Sequence Edits in a Minibinder Against Adenylate Kinase

The target was adenylate kinase from Paenibacillaceae.

Target sequence: MIFVAGIHGVGKTSWCRERSTHVGIAHYSASTLIAQERNELFTLDKRVDQVEENQLLLLSAVRRICVSQRFLLDGHFCLVNKGNAVERVPYQTFADINPSGIILLKDDVCSIYDRLGARDAQHYDLSFLEKFQNAEMEYAQYVSGKLRCPFSIITPTSTFDLTGFVSECYKEGTL

Starting binder sequence: SRAESLREFDRLHREFLRRFLEIRRAARERGESGRGAMRRLAEEIRERVRALLAETGFEEAAQAVLDLIKEAQKRQ

Predicted starting complex, target first:
Amino acid sequence: MIFVAGIHGVGKTSWCRERSTHVGIAHYSASTLIAQERNELFTLDKRVDQVEENQLLLLSAVRRICVSQRFLLDGHFCLVNKGNAVERVPYQTFADINPSGIILLKDDVCSIYDRLGARDAQHYDLSFLEKFQNAEMEYAQYVSGKLRCPFSIITPTSTFDLTGFVSECYKEGTL
Amino acid sequence: SRAESLREFDRLHREFLRRFLEIRRAARERGESGRGAMRRLAEEIRERVRALLAETGFEEAAQAVLDLIKEAQKRQ
């Protein structure tokens, strides 16, 4: 699969939905897959989320879907913890799901701020959004380098050859 | 049918993950590793996956369950 990252408010889910339709591949959101997998396993158990469990839930869902499909998976490299600090998702999560390629969406932080405000989801000031996006980008570069997979940084409005990128990620003889 | 075979492998995926997480939670509550119980679960599910593979021939679905077991055991 191809992992599509970017901070909340960058527009990655809408971007993925539109582009996946045009190239004829599926699209899933990591948070949705985790919630669905959890709900099906623990219908009577509503224990608080554990980061380690979320990693296994995501891996289970990704492995099942990869049996029959190529897809975009939208998600995050970094999360905001309870102390309002940016925290990296453990590298082992990305090594295990083993994406064939990574796309990072970034945008002007004022645009992100305005988009979040329009949804009544504005939780962070511009300074924090900038720090969060920089951390996401830096970690995405680190992870893609370690995995040695194709990597692109784009904006939501840019013309991007997704068909060509998919071909690069899945080219014959590349594992 | 192919759809029924895929659903059977999906059930094995979910059964393994549910039981693995239950063993891990119970072991943590008692201050134990749970490693032996998790190993026995992995061996049981591998045997059932291989039997289902022999019956259905659906190699990709079987490998997906085997890969999940392998990755989960790395996290012990």
């Amino acid at each position: 699969m191809i992992f599509v990252a970017g901070i909340h408010g960058v527009g990655k889910t809408s971007w993925c939905r539109e582009r996946s339709t045009h190239v004829g591949i599926a699209h899933y959101s990591a948070s949705t897959l985790i919630a669905q997998e959890r709900n099906e396993l623990f219908t009577l158990d509503k224990r608080v989320d554990q980061v380690e469990e979320n990693q296994l839930l995501l891996l289970s869902a990704v492995r099942r879907i990869c049996v029959s499909q190529r897809f975009l998976l939208d998600g995050h490299f970094c999360l905001v913890n309870k102390g309002n600090a940016v925290e990296r998702v453990p590298y082992q999560t990305f090594a295990d799901i083993n994406p064939s390629g990574i796309i990072l969406l970034k945008d002007d932080v004022c645009s992100i701020y305005d988009r979040l405000g329009a949804r009544d989801a504005q939780h962070y000031d511009l300074s924090f959004l900038e720090k969060f996006q920089n951390a996401e980008m830096e970690y995405a570069q680190y992870v893609s380098g370690k995995l040695r997979c194709p990597f692109s940084i784009i904006t939501p409005t840019s013309t991007f050859d997704l068909t060509g990128f998919v071909s690069e990620c899945y080219k014959e003889g590349t594992l | 049918s192919r759809a029924e075979s895929l659903r059977e492998f999906d059930r094995l995926h979910r059964e393994f993950l549910r039981r693995f997480l239950e063993i891990r939670r119970a072991a943590r509550e008692r201050g134990e590793s749970g490693r032996g119980a998790m190993r026995r679960l992995a061996e049981e599910i591998r045997e059932r996956v291989r039997a289902l593979l022999a019956e259905t021939g659906f190699e990709e679905a079987a490998q997906a369950v085997l890969d999940l077991i392998k990755e989960a055991q790395k996290r012990q």

All structures and binding effects described here were predicted by computation, and none was measured by experiment.

1. The mutant combining A61V, A64L and A72L was a poorer predicted binder than its parent, the starting design. These alanines lay on the binder's third helix, where Ala64 rested against target Arg63, and Ala61 and Ala72 grazed target Val67 and Leu56, respectively. The mutant could not be placed reliably on the target. Larger side chains may have crowded the interface, but no single edit could be blamed. The parent was kept.

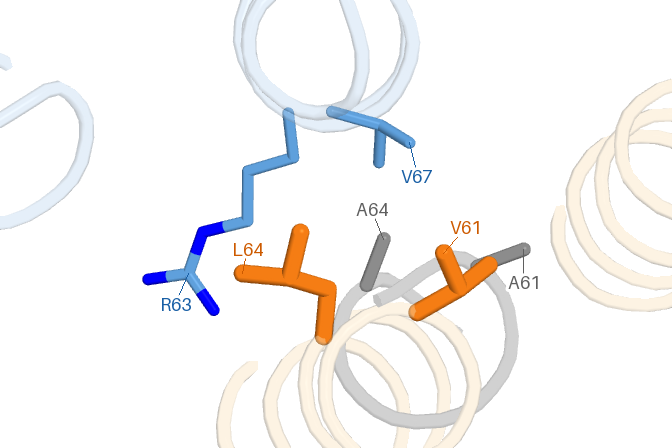
A64L and A61V are shown near target Arg63 and Val67, with old side chains in gray, new ones in orange and target residues in blue. In every panel, a dashed line is a polar contact in that particular model; only those that persist from model to model count as bonds in the text.

2. L17V left predicted affinity essentially unchanged. On the binder's first helix, Leu17 had lain against target Leu41, Leu56 and Leu57, of which the shorter valine reached only Leu41. Binder Leu21 picked up the contact with Leu56, which may have compensated. The edit was not carried forward.

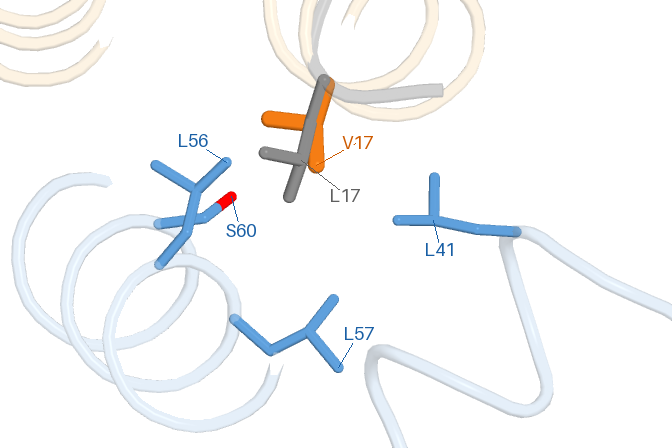
L17V is shown with target Leu41, Leu56, Leu57 and Ser60.

3. E71L was predicted to strengthen binding. Glu71, on the third helix, had touched target Leu59 and Asp96, bringing its negative charge close to that of the aspartate. Leucine stayed against Asp96 without the repulsion, the likely source of the gain. Binder Arg75 also gained a hydrogen bond to target Gln55, although binder Arg24 lost its salt bridge to target Glu52. This mutant became the parent.

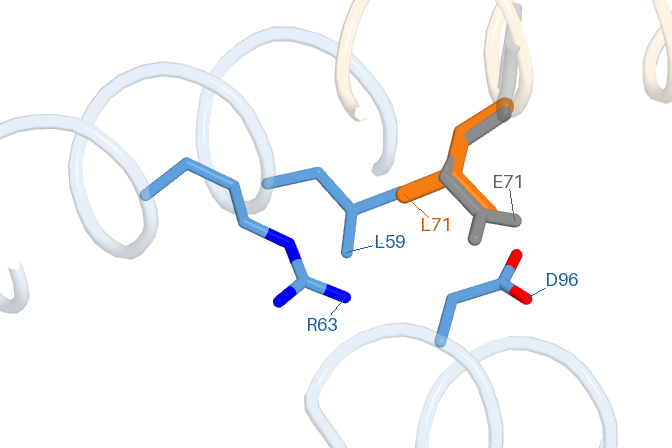
E71L is shown with target Leu59, Arg63 and Asp96.

4. With L68I, predicted affinity was much higher. In the parent, Leu68 of the third helix touched target Ser60, whereas isoleucine met both Ser60 and Leu59. Elsewhere, binder Asp10 formed a salt bridge with target Arg64, and binder Ala64 settled against target Arg63. Since leucine and isoleucine are isomers, the benefit probably came from shape, with a branch nearer the backbone fitting this surface better. The edit was retained.

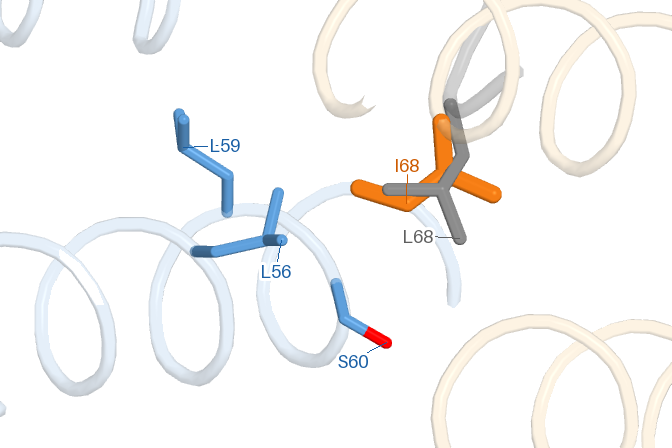
L68I is shown with target Leu56, Leu59 and Ser60.

5. E22L was computed to be favorable. Glu22, on the first helix, had only brushed Phe42 in a target loop. Leucine lay against the aromatic ring, a more natural partner for a hydrocarbon side chain than for a carboxylate. Binder Arg18 also gained a hydrogen bond to the backbone of target Leu41, and both changes may have helped. The mutant replaced the parent.

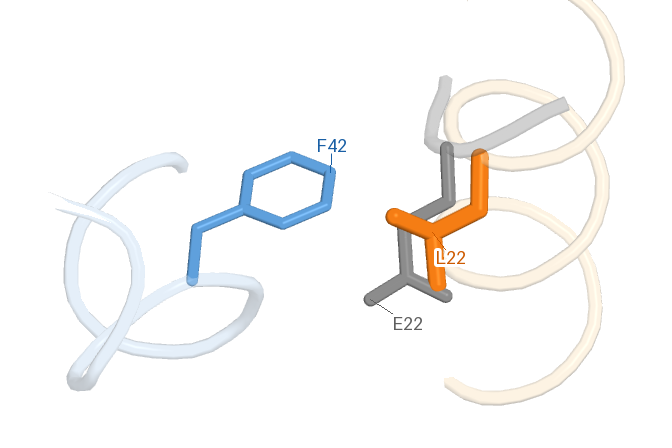
E22L is shown with target Phe42.

6. E29A was about level with the parent by the score. Glu29, toward the end of the first helix, had made only glancing contact with target Arg47, and alanine made no lasting contact at all. This peripheral charge apparently contributed little. The parent was unchanged.

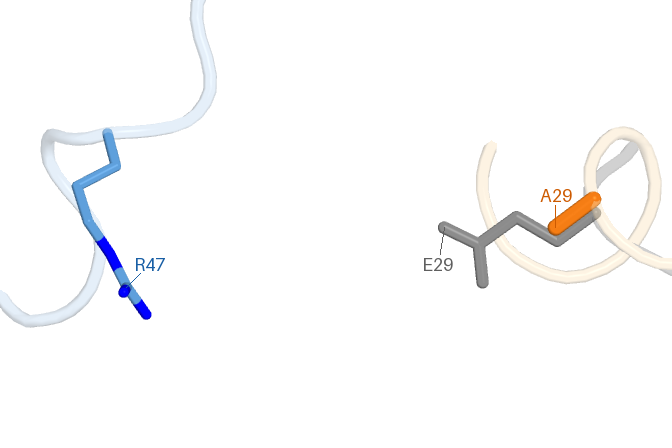
E29A is shown with target Arg47.

7. Together, F20T, D67Q and A72D were predicted to weaken binding greatly. Binder Phe20 and Ala72 had both touched target Leu56, while binder Asp67 formed a salt bridge with target Arg63. No dependable binding pose emerged for the mutant. Plausibly, it suffered from setting polar groups beside a leucine and removing an arginine's charge partner, though these effects were not separated. The edits were discarded.

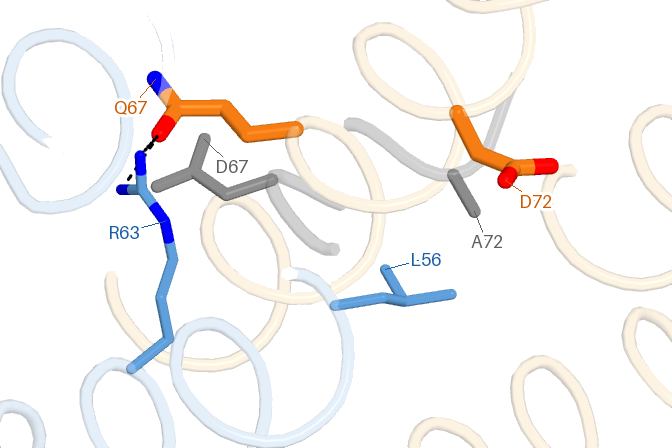
D67Q and A72D are shown with target Leu56 and Arg63.

8. R75L produced a far poorer predicted binder. Arg75, at the end of the third helix, had formed a salt bridge with target Asp96. Leucine instead lay against target Glu52 and Leu56. Even new salt bridges from binder Arg24 to target Glu52 and Glu53 did not offset the change, suggesting that the charge pair with Asp96 was especially valuable. Arg75 was kept.

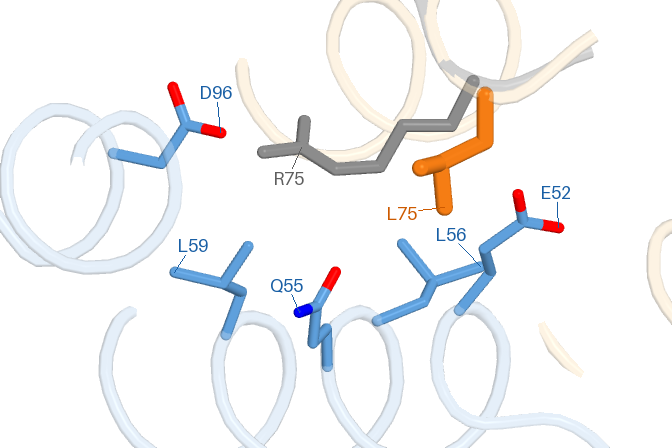
R75L is shown with target Glu52, Gln55, Leu56, Leu59 and Asp96.

9. R18Y was computed to be strongly unfavorable. From the first helix, Arg18 had both leaned against target Leu41 and hydrogen-bonded to its backbone. Tyrosine touched target Leu41 and Phe42 but lost that bond. Binder Arg25 also came close to the like-charged target Arg47, and binder Leu71 lost a contact with target Leu59. The added aromatic contact seemingly could not repay these costs, and the parent stood.

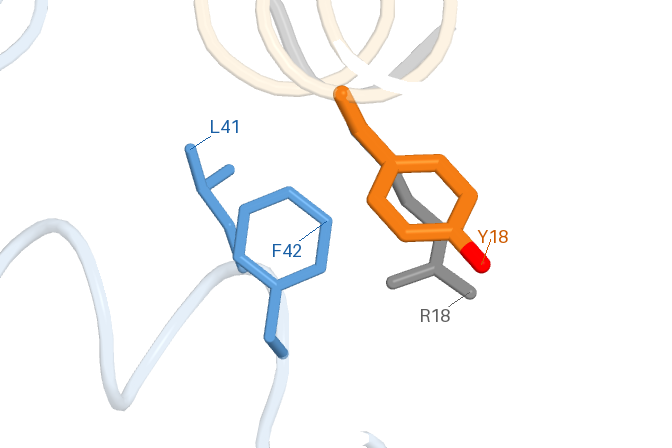
R18Y is shown with target Leu41 and Phe42.

10. The mutant carrying L17E, R25H and R75K was far inferior by the score. In the parent, Leu17 touched target Leu41 and Leu56, and Arg75 paired with target Asp96. Arg25, on the first helix, lay against target Phe42 and formed salt bridges to target Asp45 and Glu53. The mutant's position on the target was uncertain. A carboxylate among leucines and a shorter, largely neutral residue at position 25 were both plausible liabilities. None of the edits was adopted.

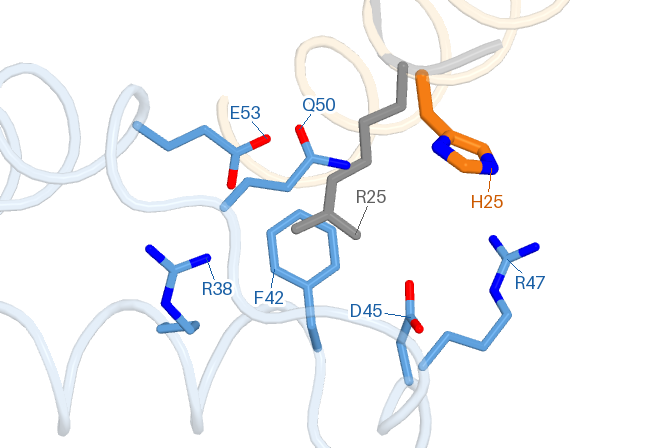
R25H is shown with target Phe42, Asp45 and Glu53, with the mutant laid onto the parent's pose.

11. Predicted affinity was much lower with R25Q, E29R and D67H. Binder Gln25 merely skimmed target Asp45 and Val48, forfeiting the arginine's salt bridges and its contact with target Phe42. Binder Arg29 found no stable partner, and His67 touched target Arg63 without the aspartate's salt bridge. The backbone hydrogen bond made by binder Arg18 also disappeared. Lost charge pairing was a reasonable explanation for the combined result, and the parent was retained.

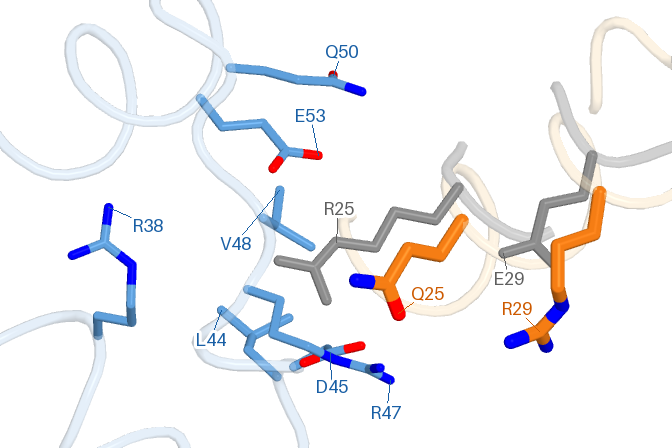
R25Q and E29R are shown with target Asp45, Arg47, Val48 and Glu53.

12. L17H was predicted to weaken binding sharply. Binder Leu17 had nestled against target Leu41 and Leu56, and its replacement left no trustworthy model of the complex. Valine had been tolerated here, so the site probably needed a nonpolar aliphatic side chain more than leucine itself. A flat, polar imidazole would suit it badly. The edit was dropped.

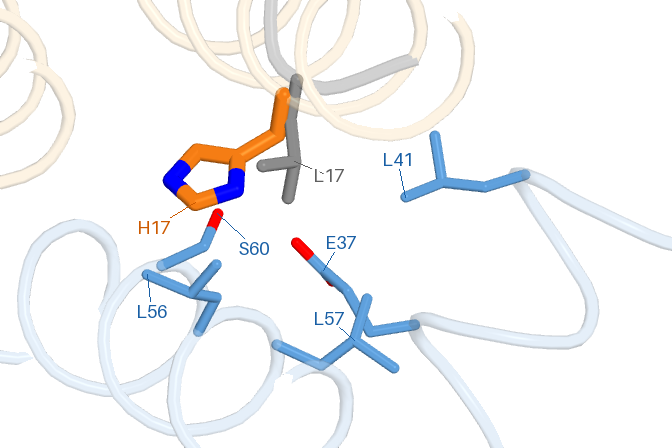
L17H is shown with target Leu41, Leu56, Leu57 and Ser60.

13. Q76V was computed to be unfavorable. Neither glutamine nor valine at this position, the binder's C-terminus, made persistent contact with the target, so the contacts did not explain the decline. The parent remained in place.

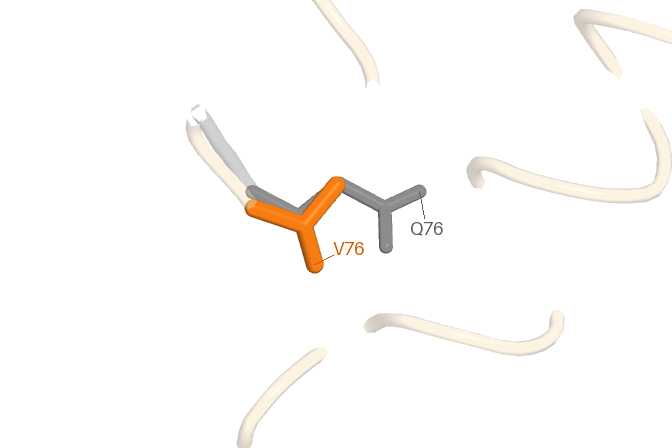
Q76V is shown with no target residue close enough to be drawn.

14. Combining R14Q, L17I and R25F, all on the first helix, gave a much poorer predicted binder. Gln14 made a hydrogen bond to target Glu40 where arginine had made a salt bridge. Ile17 preserved the contacts with target Leu41 and Leu56 and added Ser60. Phe25 lay against target Arg47, abandoning Phe42, Asp45 and Glu53. Binder Asp67 also lost its salt bridge to target Arg63. The missing charge pairs seemed likelier causes than the isoleucine, though none was isolated. The mutant was set aside.

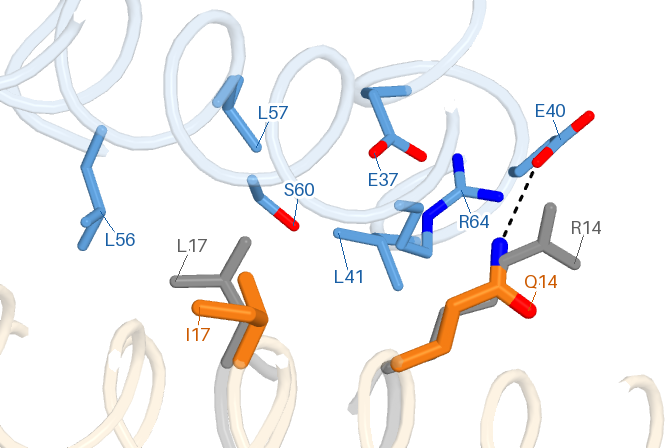
L17I and R14Q are shown with target Glu40, Leu41, Leu56, Ser60 and Arg64.

15. The mutant with L6K, L17V and A72F was superior by the score. Early in the first helix, Leu6 had scarcely reached target Val67, whereas lysine lay along it and hydrogen-bonded to the backbone of target Arg64. Val17 kept target Leu41 and exchanged Leu56 for Ser60. Phe72 extended the alanine's contact with target Leu56 to include Leu59, while binder Phe20 left Leu56. Because L17V alone had been neutral in an earlier parent, the other edits were the likelier contributors. All three passed into the new parent.

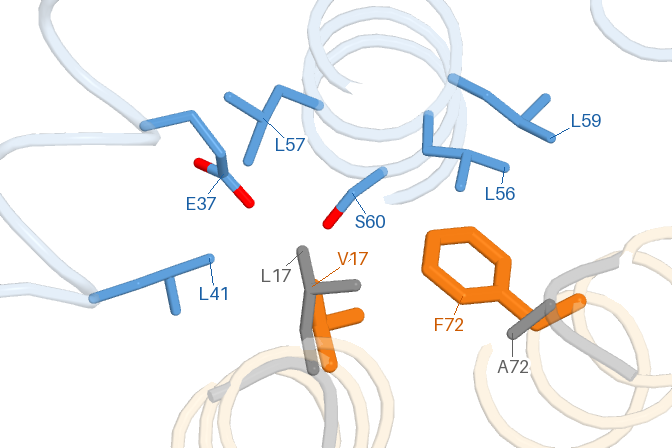
L17V and A72F are shown with target Leu41, Leu56, Leu59 and Ser60.

16. H13L, I68N and F72D were jointly computed to be highly unfavorable. His13, on the first helix, had hydrogen-bonded to the side chain and backbone of target Ser60 and touched target Arg64. Binder Ile68 and Phe72 had together covered target Leu56, Leu59, Ser60 and Arg63. No convincing pose was found for the mutant. It had removed hydrogen-bonding groups at one site and made a nonpolar patch polar at another, and either could have been responsible. The parent was kept.

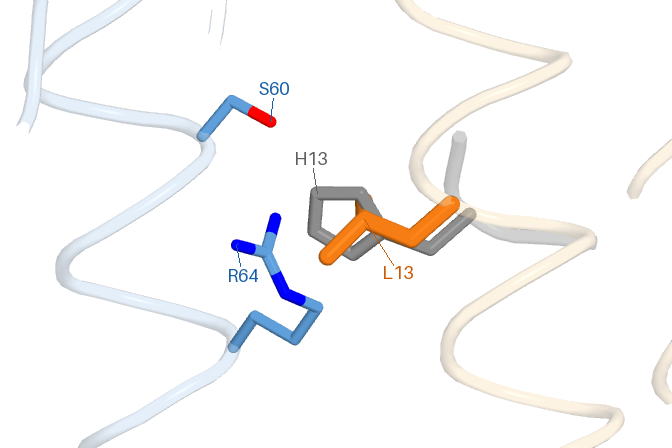
H13L is shown with target Ser60 and Arg64, with the mutant laid onto the parent's pose.

17. F72V made predicted affinity much lower. Binder Phe72 had spanned target Leu56 and Leu59, but valine reached only Leu56. Although binder Phe20 returned to Leu56, binder Val17, Ile68 and Arg75 lost contacts with target Ser60, Arg63 and Leu56, respectively. In this parent, the ring appeared to supply reach and support that valine could not. The edit was not adopted.

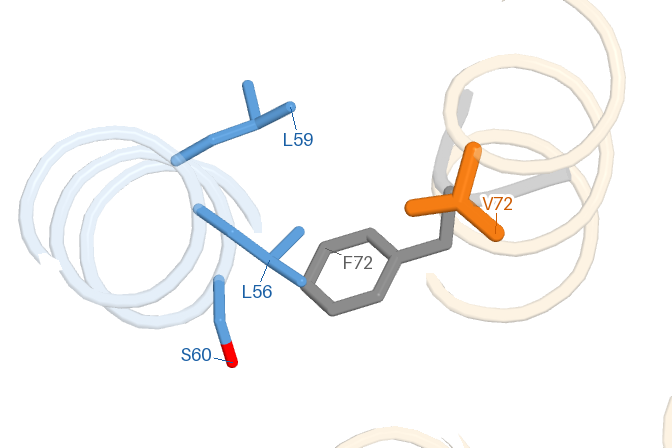
F72V is shown with target Leu56, Leu59 and Ser60.

The best design was mutant 15, which carried L6K, L17V, E22L, L68I, E71L and A72F. It was a far better predicted binder than the starting design, and its interface was modelled with confidence.

Final binder sequence: SRAESKREFDRLHREFVRRFLLIRRAARERGESGRGAMRRLAEEIRERVRALLAETGFEEAAQAVLDIIKLFQKRQ

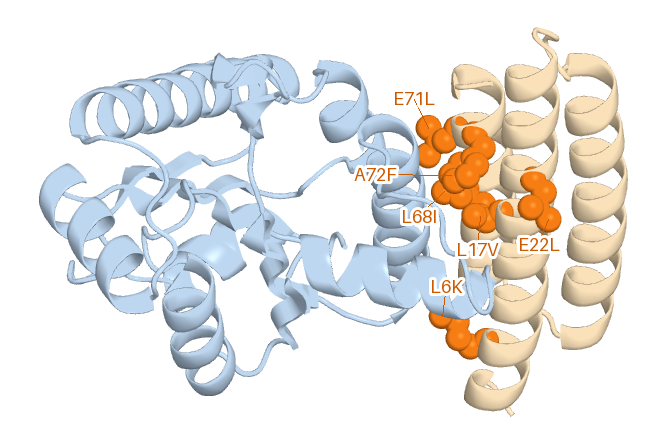
The final complex is shown with the target in pale blue, the binder in pale orange and side chains that differ from the start as orange spheres.

The predictions favored a binder whose first and third helices covered the target's exposed nonpolar residues. Binder position 17 needed an aliphatic side chain, leucine or valine, against target Leu41, and position 22 preferred leucine against target Phe42. Around target Leu56, Leu59 and Ser60, shape and reach mattered: isoleucine surpassed leucine at binder position 68, and phenylalanine surpassed valine at 72. Position 71 preferred leucine to an acid beside target Asp96.

Around these contacts, the predictions favored specific polar partners, most clearly binder Arg75 for target Asp96 and binder Arg18 for the backbone of target Leu41. Binder Arg25 with target Asp45 and Glu53, and binder His13 and Lys6 with target Ser60 and the Arg64 backbone, were supported only by combined edits. The changes to avoid were polar or charged groups facing the target's leucines, an acid next to Asp96, and the exchange of a well-paired arginine for additional nonpolar contact.